# Side-chain replacements in a minibinder for a VOC domain-containing protein

The target was a bacterial VOC domain-containing protein.

Target sequence: MPPETPPPAGWPRLSSSVFYANASQAIAWLVDAFGFEVAIQVMSPDGSRVLHSQLLYGEAMIMVGEGGAEREPKFGIPCRSPLAVGGANTQCLMLFVDDVEAHCAQARAAGAIILAEPELHDYGPEYWADRSYGAQDPDGHMWWFTQRVRDPA

Starting minibinder: KYYLHVYVNGKPVLVVEIEKDDNGRLDYKIDVNLKDDGDKYIADITVTDKDGNETTDDITVDDEDVDVMPEVEEVDN

Co-folded model of the target and the binder:
Amino acid sequence: MPPETPPPAGWPRLSSSVFYANASQAIAWLVDAFGFEVAIQVMSPDGSRVLHSQLLYGEAMIMVGEGGAEREPKFGIPCRSPLAVGGANTQCLMLFVDDVEAHCAQARAAGAIILAEPELHDYGPEYWADRSYGAQDPDGHMWWFTQRVRDPA
Amino acid sequence: KYYLHVYVNGKPVLVVEIEKDDNGRLDYKIDVNLKDDGDKYIADITVTDKDGNETTDDITVDDEDVDVMPEVEEVDN
Repeated sequence: MPPETPPPAGWPRLSSSVFYANASQAIAWLVDAFGFEVAIQVMSPDGSRVLHSQLLYGEAMIMVGEGGAEREPKFGIPCRSPLAVGGANTQCLMLFVDDVEAHCAQARAAGAIILAEPELHDYGPEYWADRSYGAQDPDGHMWWFTQRVRDPA
Repeated sequence: KYYLHVYVNGKPVLVVEIEKDDNGRLDYKIDVNLKDDGDKYIADITVTDKDGNETTDDITVDDEDVDVMPEVEEVDN
């Protein structure tokens, strides 16, 4: 049964947790490179760890957490950065952006590895056209960014 | 008008008037910094609005597993 009650204002129905070897450094990088904005950041008493965070991109939200190999797993289940698991990804996130060429240029300038250059995918006049690129962040997470460049007729 | 209610572990801590930015999004940032207080912690909560104004309060919490929950209230004119 599909949900009928909307989530609270400002909350998406789904959000993702993304784990980094150094969450503080990753948060700063995501703001600079991908245009996220920090909504919540909870720091440990000595300021060395991010205990919780929420980053926004329009209506989208991610949580960035500590995923270094040395971190004690919550509930006995490790949540790790790709750096701690041989570069493996268990999720790949996609965001819609307003200007995918500009977004890609900024991500590249900030040090992202561009895995796929911005490319047009036109599904025909009854459908739509998207321009998308793929990037890898410094921890090795894979991201896709998409711009809807033409709506259906 | 919009009001941001910040709850920590289910207890109300702050209420701050917030505004939408130029893109129609609610614009705020919540920073929580824990401080050791013996067997407990003091959670310092700072809300920064779109203009950079800061509102701060604190609450005692038992451990580092702090649940921070924002809730936005819209009030009609």

Nothing was measured experimentally; all structures and binding effects are computational predictions.

## Asp27His/Tyr28Glu/Asp57Gly

In the binder, loop residue Asp27 lay near the like-charged target Glu37, Tyr28 grazed target Val38 and Ala39, and Asp57 made no lasting contact. The variant behaved as an improved binder in the prediction and became the parent sequence. His27 and Glu28 touched the target only lightly, and Gly57 stayed clear. Binder Asp21 no longer approached Glu37, while binder Pro70 lost a hydrogen bond to target Trp11. Relief of charge repulsion plausibly contributed, although no replacement was isolated.

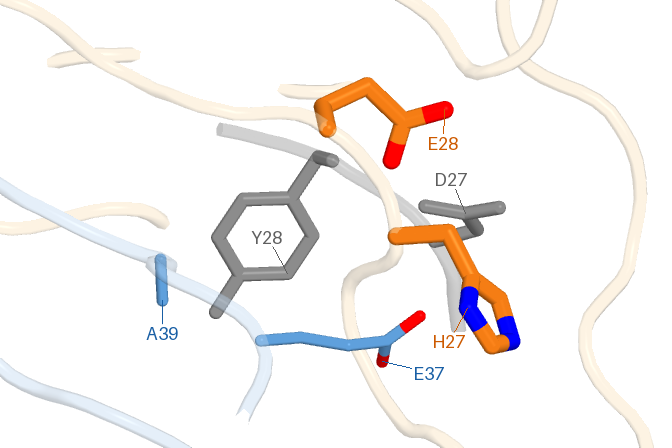
Tyr28Glu and Asp27His near target Glu37 and Ala39, with old side chains gray, new ones orange and target residues blue. The close-ups each come from a single predicted structure, whose polar contacts are dashed; the text goes by what most predictions agree on, which may be fewer bonds.

## Asp31Ile/Asn33Gln

Both positions lay on the binder's third strand, which paired with a target strand. Asp31 brushed target Gln41, and Asn33 brushed target Met43. After these replacements, predicted affinity was higher, and both were retained. Ile31 skimmed target Val38 and Gln41, while Gln33 hydrogen-bonded to the backbone of target Ser44. Glutamine's extra reach and isoleucine's preference for strands may both have helped.

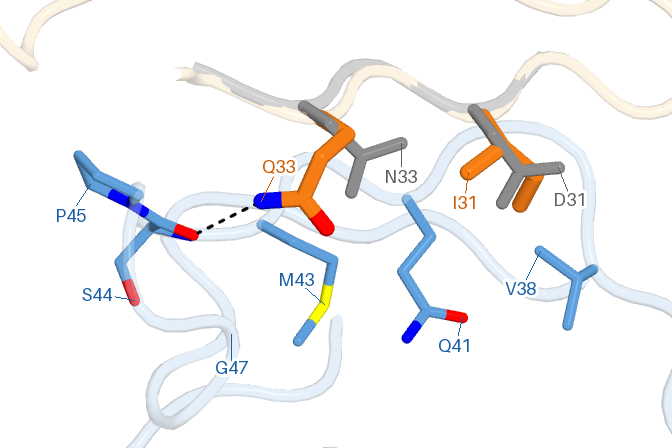
Asn33Gln and Asp31Ile with target Val38, Gln41, Met43, Ser44, Pro45 and Gly47.

## Asp58Thr/Ile59Val/Met69Gln

These residues, in the binder's fifth and sixth strands, had no persistent target contacts. Computed binding improved, and all three replacements entered the parent sequence. The new side chains also stayed off the target, so contacts did not explain the gain.

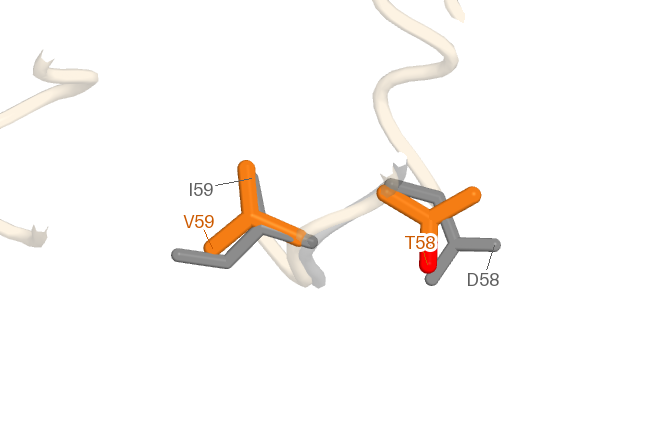
Asp58Thr and Ile59Val, with no target residue close enough to draw.

## Lys35Arg

Lys35, on the binder's third strand, only grazed target Pro45. The replacement left the predicted hold about as it was and was not adopted. Arginine kept the charge and the marginal contact, though binder Arg25 lost a salt bridge to target Glu59.

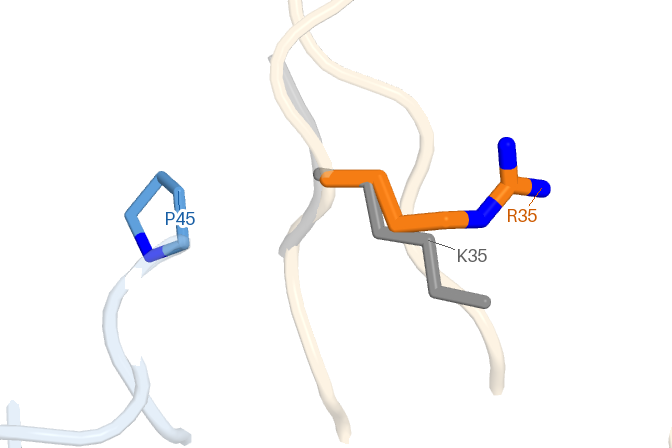
Lys35Arg beside target Pro45.

## Leu34Phe

Binder Leu34 formed a backbone hydrogen bond with target Met43 and packed against target Pro45 and Leu51. Judged against the parent sequence, the variant's modelled hold was far looser, and leucine stayed. Phe34 preserved those interactions and reached target Val42, but binder Asp36 and Val68 lost their packing on target Pro45 and Ile40, and the Arg25 salt bridge disappeared. The ring was probably too bulky to fit without disturbing the surrounding interface.

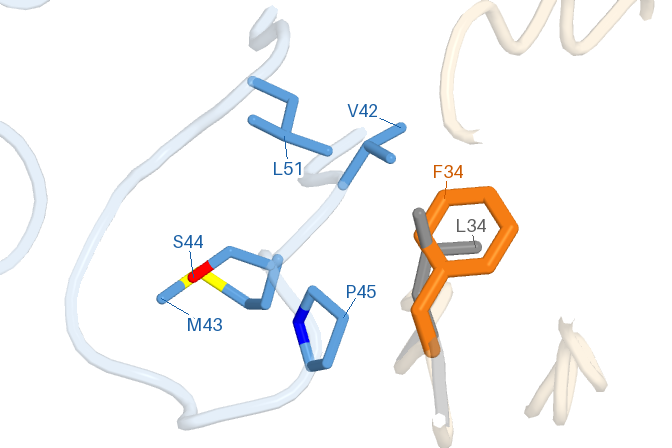
Leu34Phe among target Val42, Met43, Ser44, Pro45 and Leu51.

## Ile30Leu/Gln33Lys/Asp36Thr

Binder Ile30 paired through its backbone with target Ala39 and Gln41 and packed on target Ile40. Gln33 bonded to target Ser44, and Asp36 rested on target Pro45. The variant was predicted to be a compromised binder and was discarded. Leu30 and Thr36 kept their predecessors' contacts, but Lys33 lacked the hydrogen bond and binder Val68 lost its packing on Ile40. Either loss could have mattered.

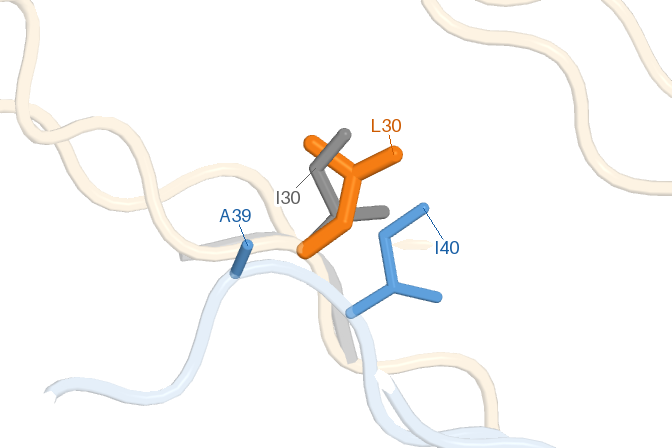
Ile30Leu beside target Ala39 and Ile40.

## His27Asp/Gln33His/Asp36Glu

In the parent sequence, His27 now hydrogen-bonded to target Glu37, while Gln33 and Asp36 engaged target Ser44 and Pro45, respectively. Predicted affinity fell, and the changes were dropped. His33 bonded to the backbones of both Ser44 and Pro45, and Glu36 still packed on Pro45, but Asp27 lost contact. Returning an acid to the vicinity of Glu37 may have outweighed the added interactions.

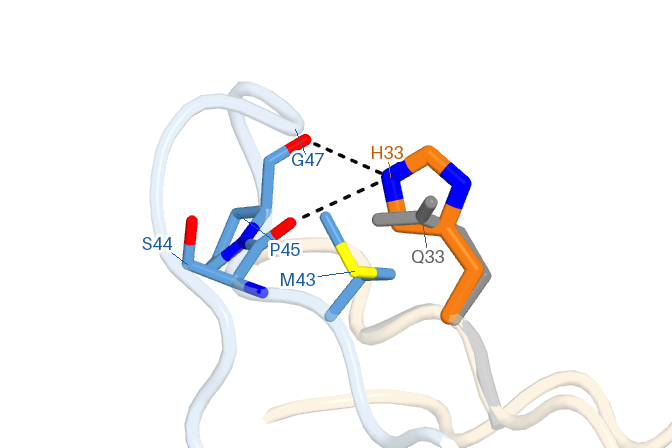
Gln33His with target Met43, Ser44, Pro45 and Gly47.

## Lys29Val/Ile31Phe/Gln33Asn

Along the binder's pairing strand, Lys29 packed on target Val38, Ile31 skimmed target Val38 and Gln41, and Gln33 bonded to target Ser44. Computed binding deteriorated, so the parent sequence stood. Val29 kept its contact and Phe31 packed on target Gln41 and Met43, but the shorter Asn33 missed Ser44. Binder Leu34 and Asp36 also lost packing, which the ring's added contacts apparently did not offset.

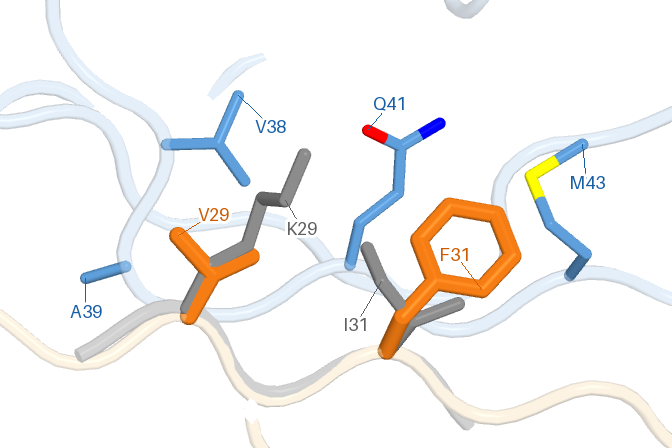
Ile31Phe and Lys29Val with target Val38, Ala39, Gln41 and Met43.

## Glu28Met

Binder loop residue Glu28 made only glancing contact with target Val38 and Ala39. Methionine left the modelled hold essentially unchanged and was not kept. It merely brushed Ala39, suggesting that this peripheral position contributed little through either charge or hydrophobicity.

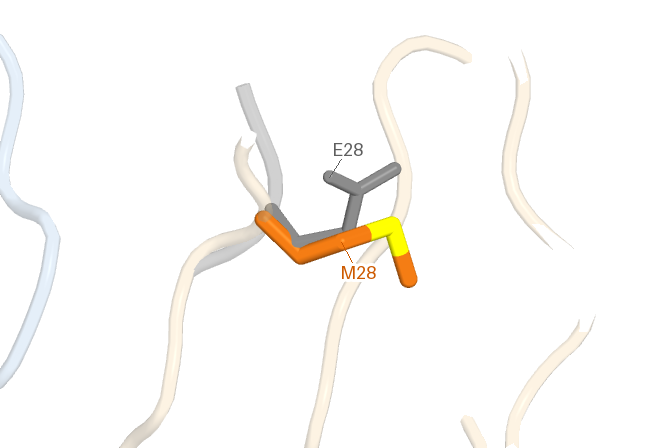
Glu28Met, with no target residue near enough to show.

## Ile30Gln/Ile31Val/Gln33Glu

Binder Ile30 supplied strand pairing and packing on target Ile40, Ile31 lay lightly against the target strand, and Gln33 bonded to target Ser44. Against the parent sequence, the predicted hold was far looser, and the variant was rejected. No reliable bound arrangement emerged, so its contacts could not be assessed. A polar group beside Ile40 and an added negative charge at position 33 were both possible causes.

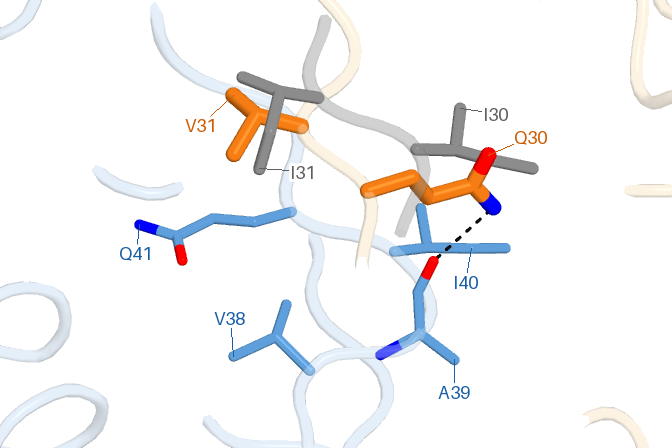
Ile30Gln and Ile31Val with target Val38, Ala39, Ile40 and Gln41.

## Leu26Tyr

Leu26, in a binder loop, had no sustained contact with the target. The variant was modelled as an improved binder and became the parent sequence. Tyr26 made no lasting contact either, but neighboring His27 now packed against target Glu37 as well as hydrogen-bonding to it. Tyrosine may have acted indirectly by positioning the loop.

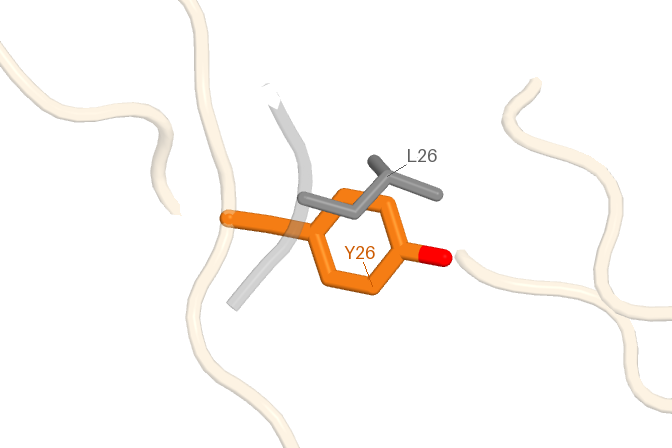
Leu26Tyr, with no target residue within drawing range.

## Gln33Tyr

Binder Gln33 hydrogen-bonded to the backbone of target Ser44. After its replacement by tyrosine, expected affinity was lower, and glutamine was retained. Tyr33 packed on target Met43 but lacked that bond, and binder Asp36 lost its packing on target Pro45. This single change suggested that aromatic packing was a poor substitute for a well-placed polar group.

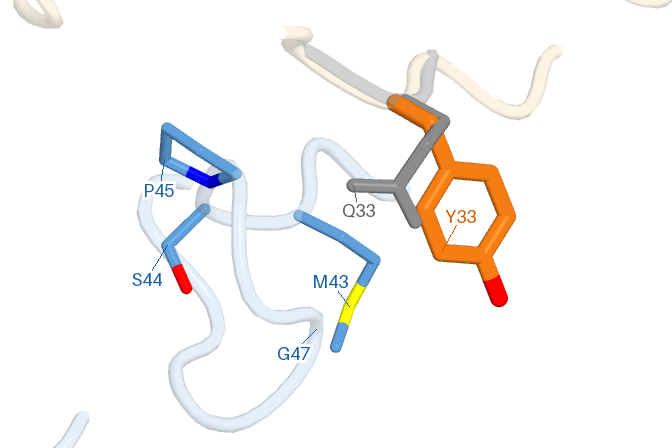
Gln33Tyr near target Met43, Ser44, Pro45 and Gly47.

## Leu34Phe/Glu64Lys/Val68Thr

Binder Leu34 packed on target Pro45 and Leu51, and Val68 on target Ile40. Loop residue Glu64 formed a salt bridge with target Arg49 and also touched Leu51. Predicted binding deteriorated sharply, and the variant was set aside. Phe34 again reached target Val42, Lys64 lost contact, possibly repelled by Arg49, and the more polar Thr68 only brushed Val42. Since Leu34Phe alone had incurred a large penalty, the cost of the other replacements remained uncertain.

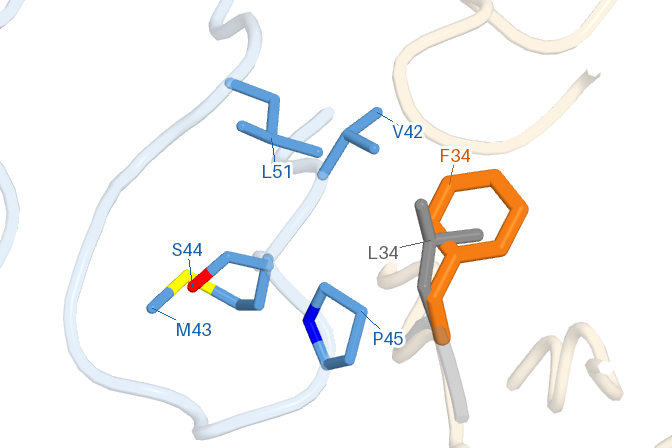
Leu34Phe in the triple variant, with target Val42, Met43, Ser44, Pro45 and Leu51.

## His27Ser/Gln33Asn/Glu64Ile

Binder His27, Gln33 and Glu64 made polar interactions with target Glu37, Ser44 and Arg49, respectively. Replacing them left the computed hold much looser, and none of the changes was kept. All three interactions vanished, and although Ile64 packed on target Pro45 and Leu51, binder Leu34 and Asp36 lost packing there. The losses probably accumulated.

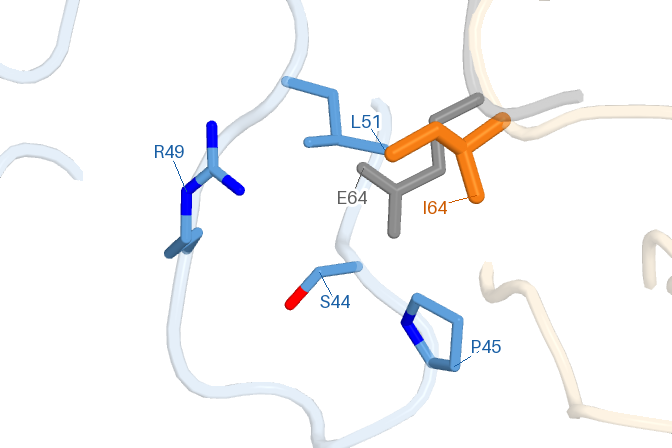
Glu64Ile with target Ser44, Pro45, Arg49 and Leu51.

## Arg25Gln/Gln33Leu/Asp36Ala

Binder loop residue Arg25 lay against target Gly58 and formed a salt bridge with target Glu59, while Gln33 and Asp36 engaged target Ser44 and Pro45. The variant's predicted hold was looser than that of the parent sequence, which was retained. Gln25 kept only the Gly58 contact, and Leu33 and Ala36 merely grazed the target. Lost polar bonds and thinner packing could each have contributed.

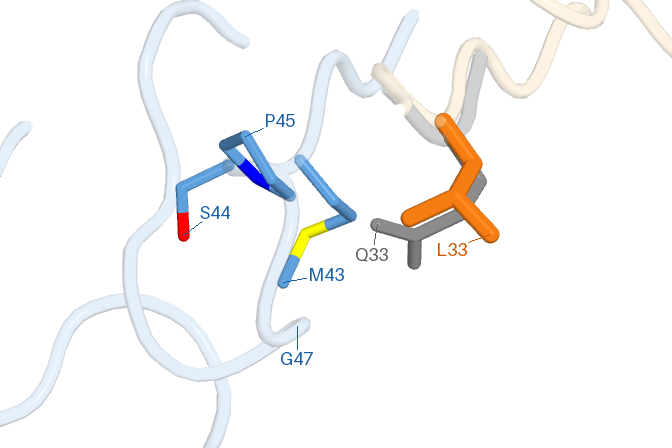
Gln33Leu beside target Met43, Ser44, Pro45 and Gly47.

## Val8Ile/His27Pro

Val8, in the binder's first strand, was clear of the target, whereas His27 bonded to and packed against target Glu37. The variant behaved as a compromised binder in the model and was not pursued. Neither new residue maintained a target contact. Proline cannot donate a hydrogen bond and restricts the backbone, making it the likelier cause.

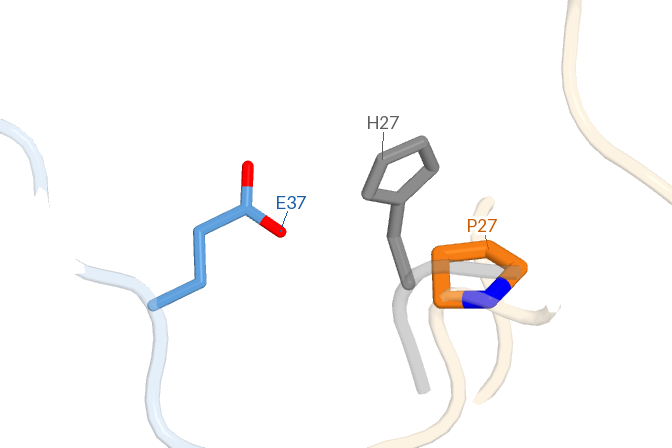
His27Pro near target Glu37.

## Glu64Leu

Binder Glu64 paired with target Arg49 and packed on target Leu51. After the replacement, predicted affinity was about the same, and glutamate was kept. Leu64 packed on target Pro45 and Leu51, while binder Leu34 shifted from Leu51 to target Val42, joined by binder Val66. Hydrophobic contact may have compensated for the missing salt bridge.

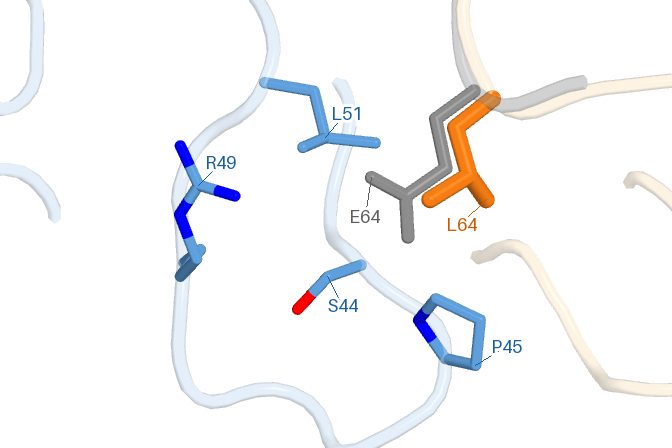
Glu64Leu with target Ser44, Pro45, Arg49 and Leu51.

## The final design and the target's preferences

The best design was the Leu26Tyr variant, which also carried Asp27His/Tyr28Glu/Asp57Gly, Asp31Ile/Asn33Gln and Asp58Thr/Ile59Val/Met69Gln. It was predicted to bind far better than the starting minibinder, through a confidently modelled interface.

Final sequence: KYYLHVYVNGKPVLVVEIEKDDNGRYHEKIIVQLKDDGDKYIADITVTDKDGNETTGTVTVDDEDVDVQPEVEEVDN

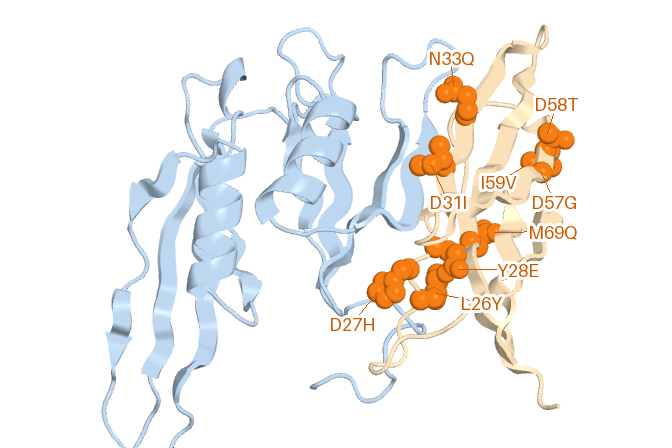
The final complex, with the target pale blue, the binder pale orange and side chains differing from the start as orange spheres.

The predictions favored a binder strand whose positions 30, 32 and 34 paired with the backbone of target Ala39, Gln41 and Met43. Aliphatic side chains there covered target Ile40, Val42, Pro45 and Leu51, with support from binder Val68 and Pro70 on Ile40 and from Asp36 and Tyr41 on Pro45.

Around this core, the models favored histidine at binder position 27 beside target Glu37, tyrosine at 26, and glutamine at 33 to reach the backbone of target Ser44. Binder Arg25 complemented target Glu59, though its salt bridge was not always essential, and position 64 accepted either glutamate or leucine. Aromatic replacements were disfavored at 33 (tyrosine) and especially at 34 (phenylalanine). On the less direct evidence of combined replacements, the predictions also argued against an acid or proline at 27 and a polar side chain at 30.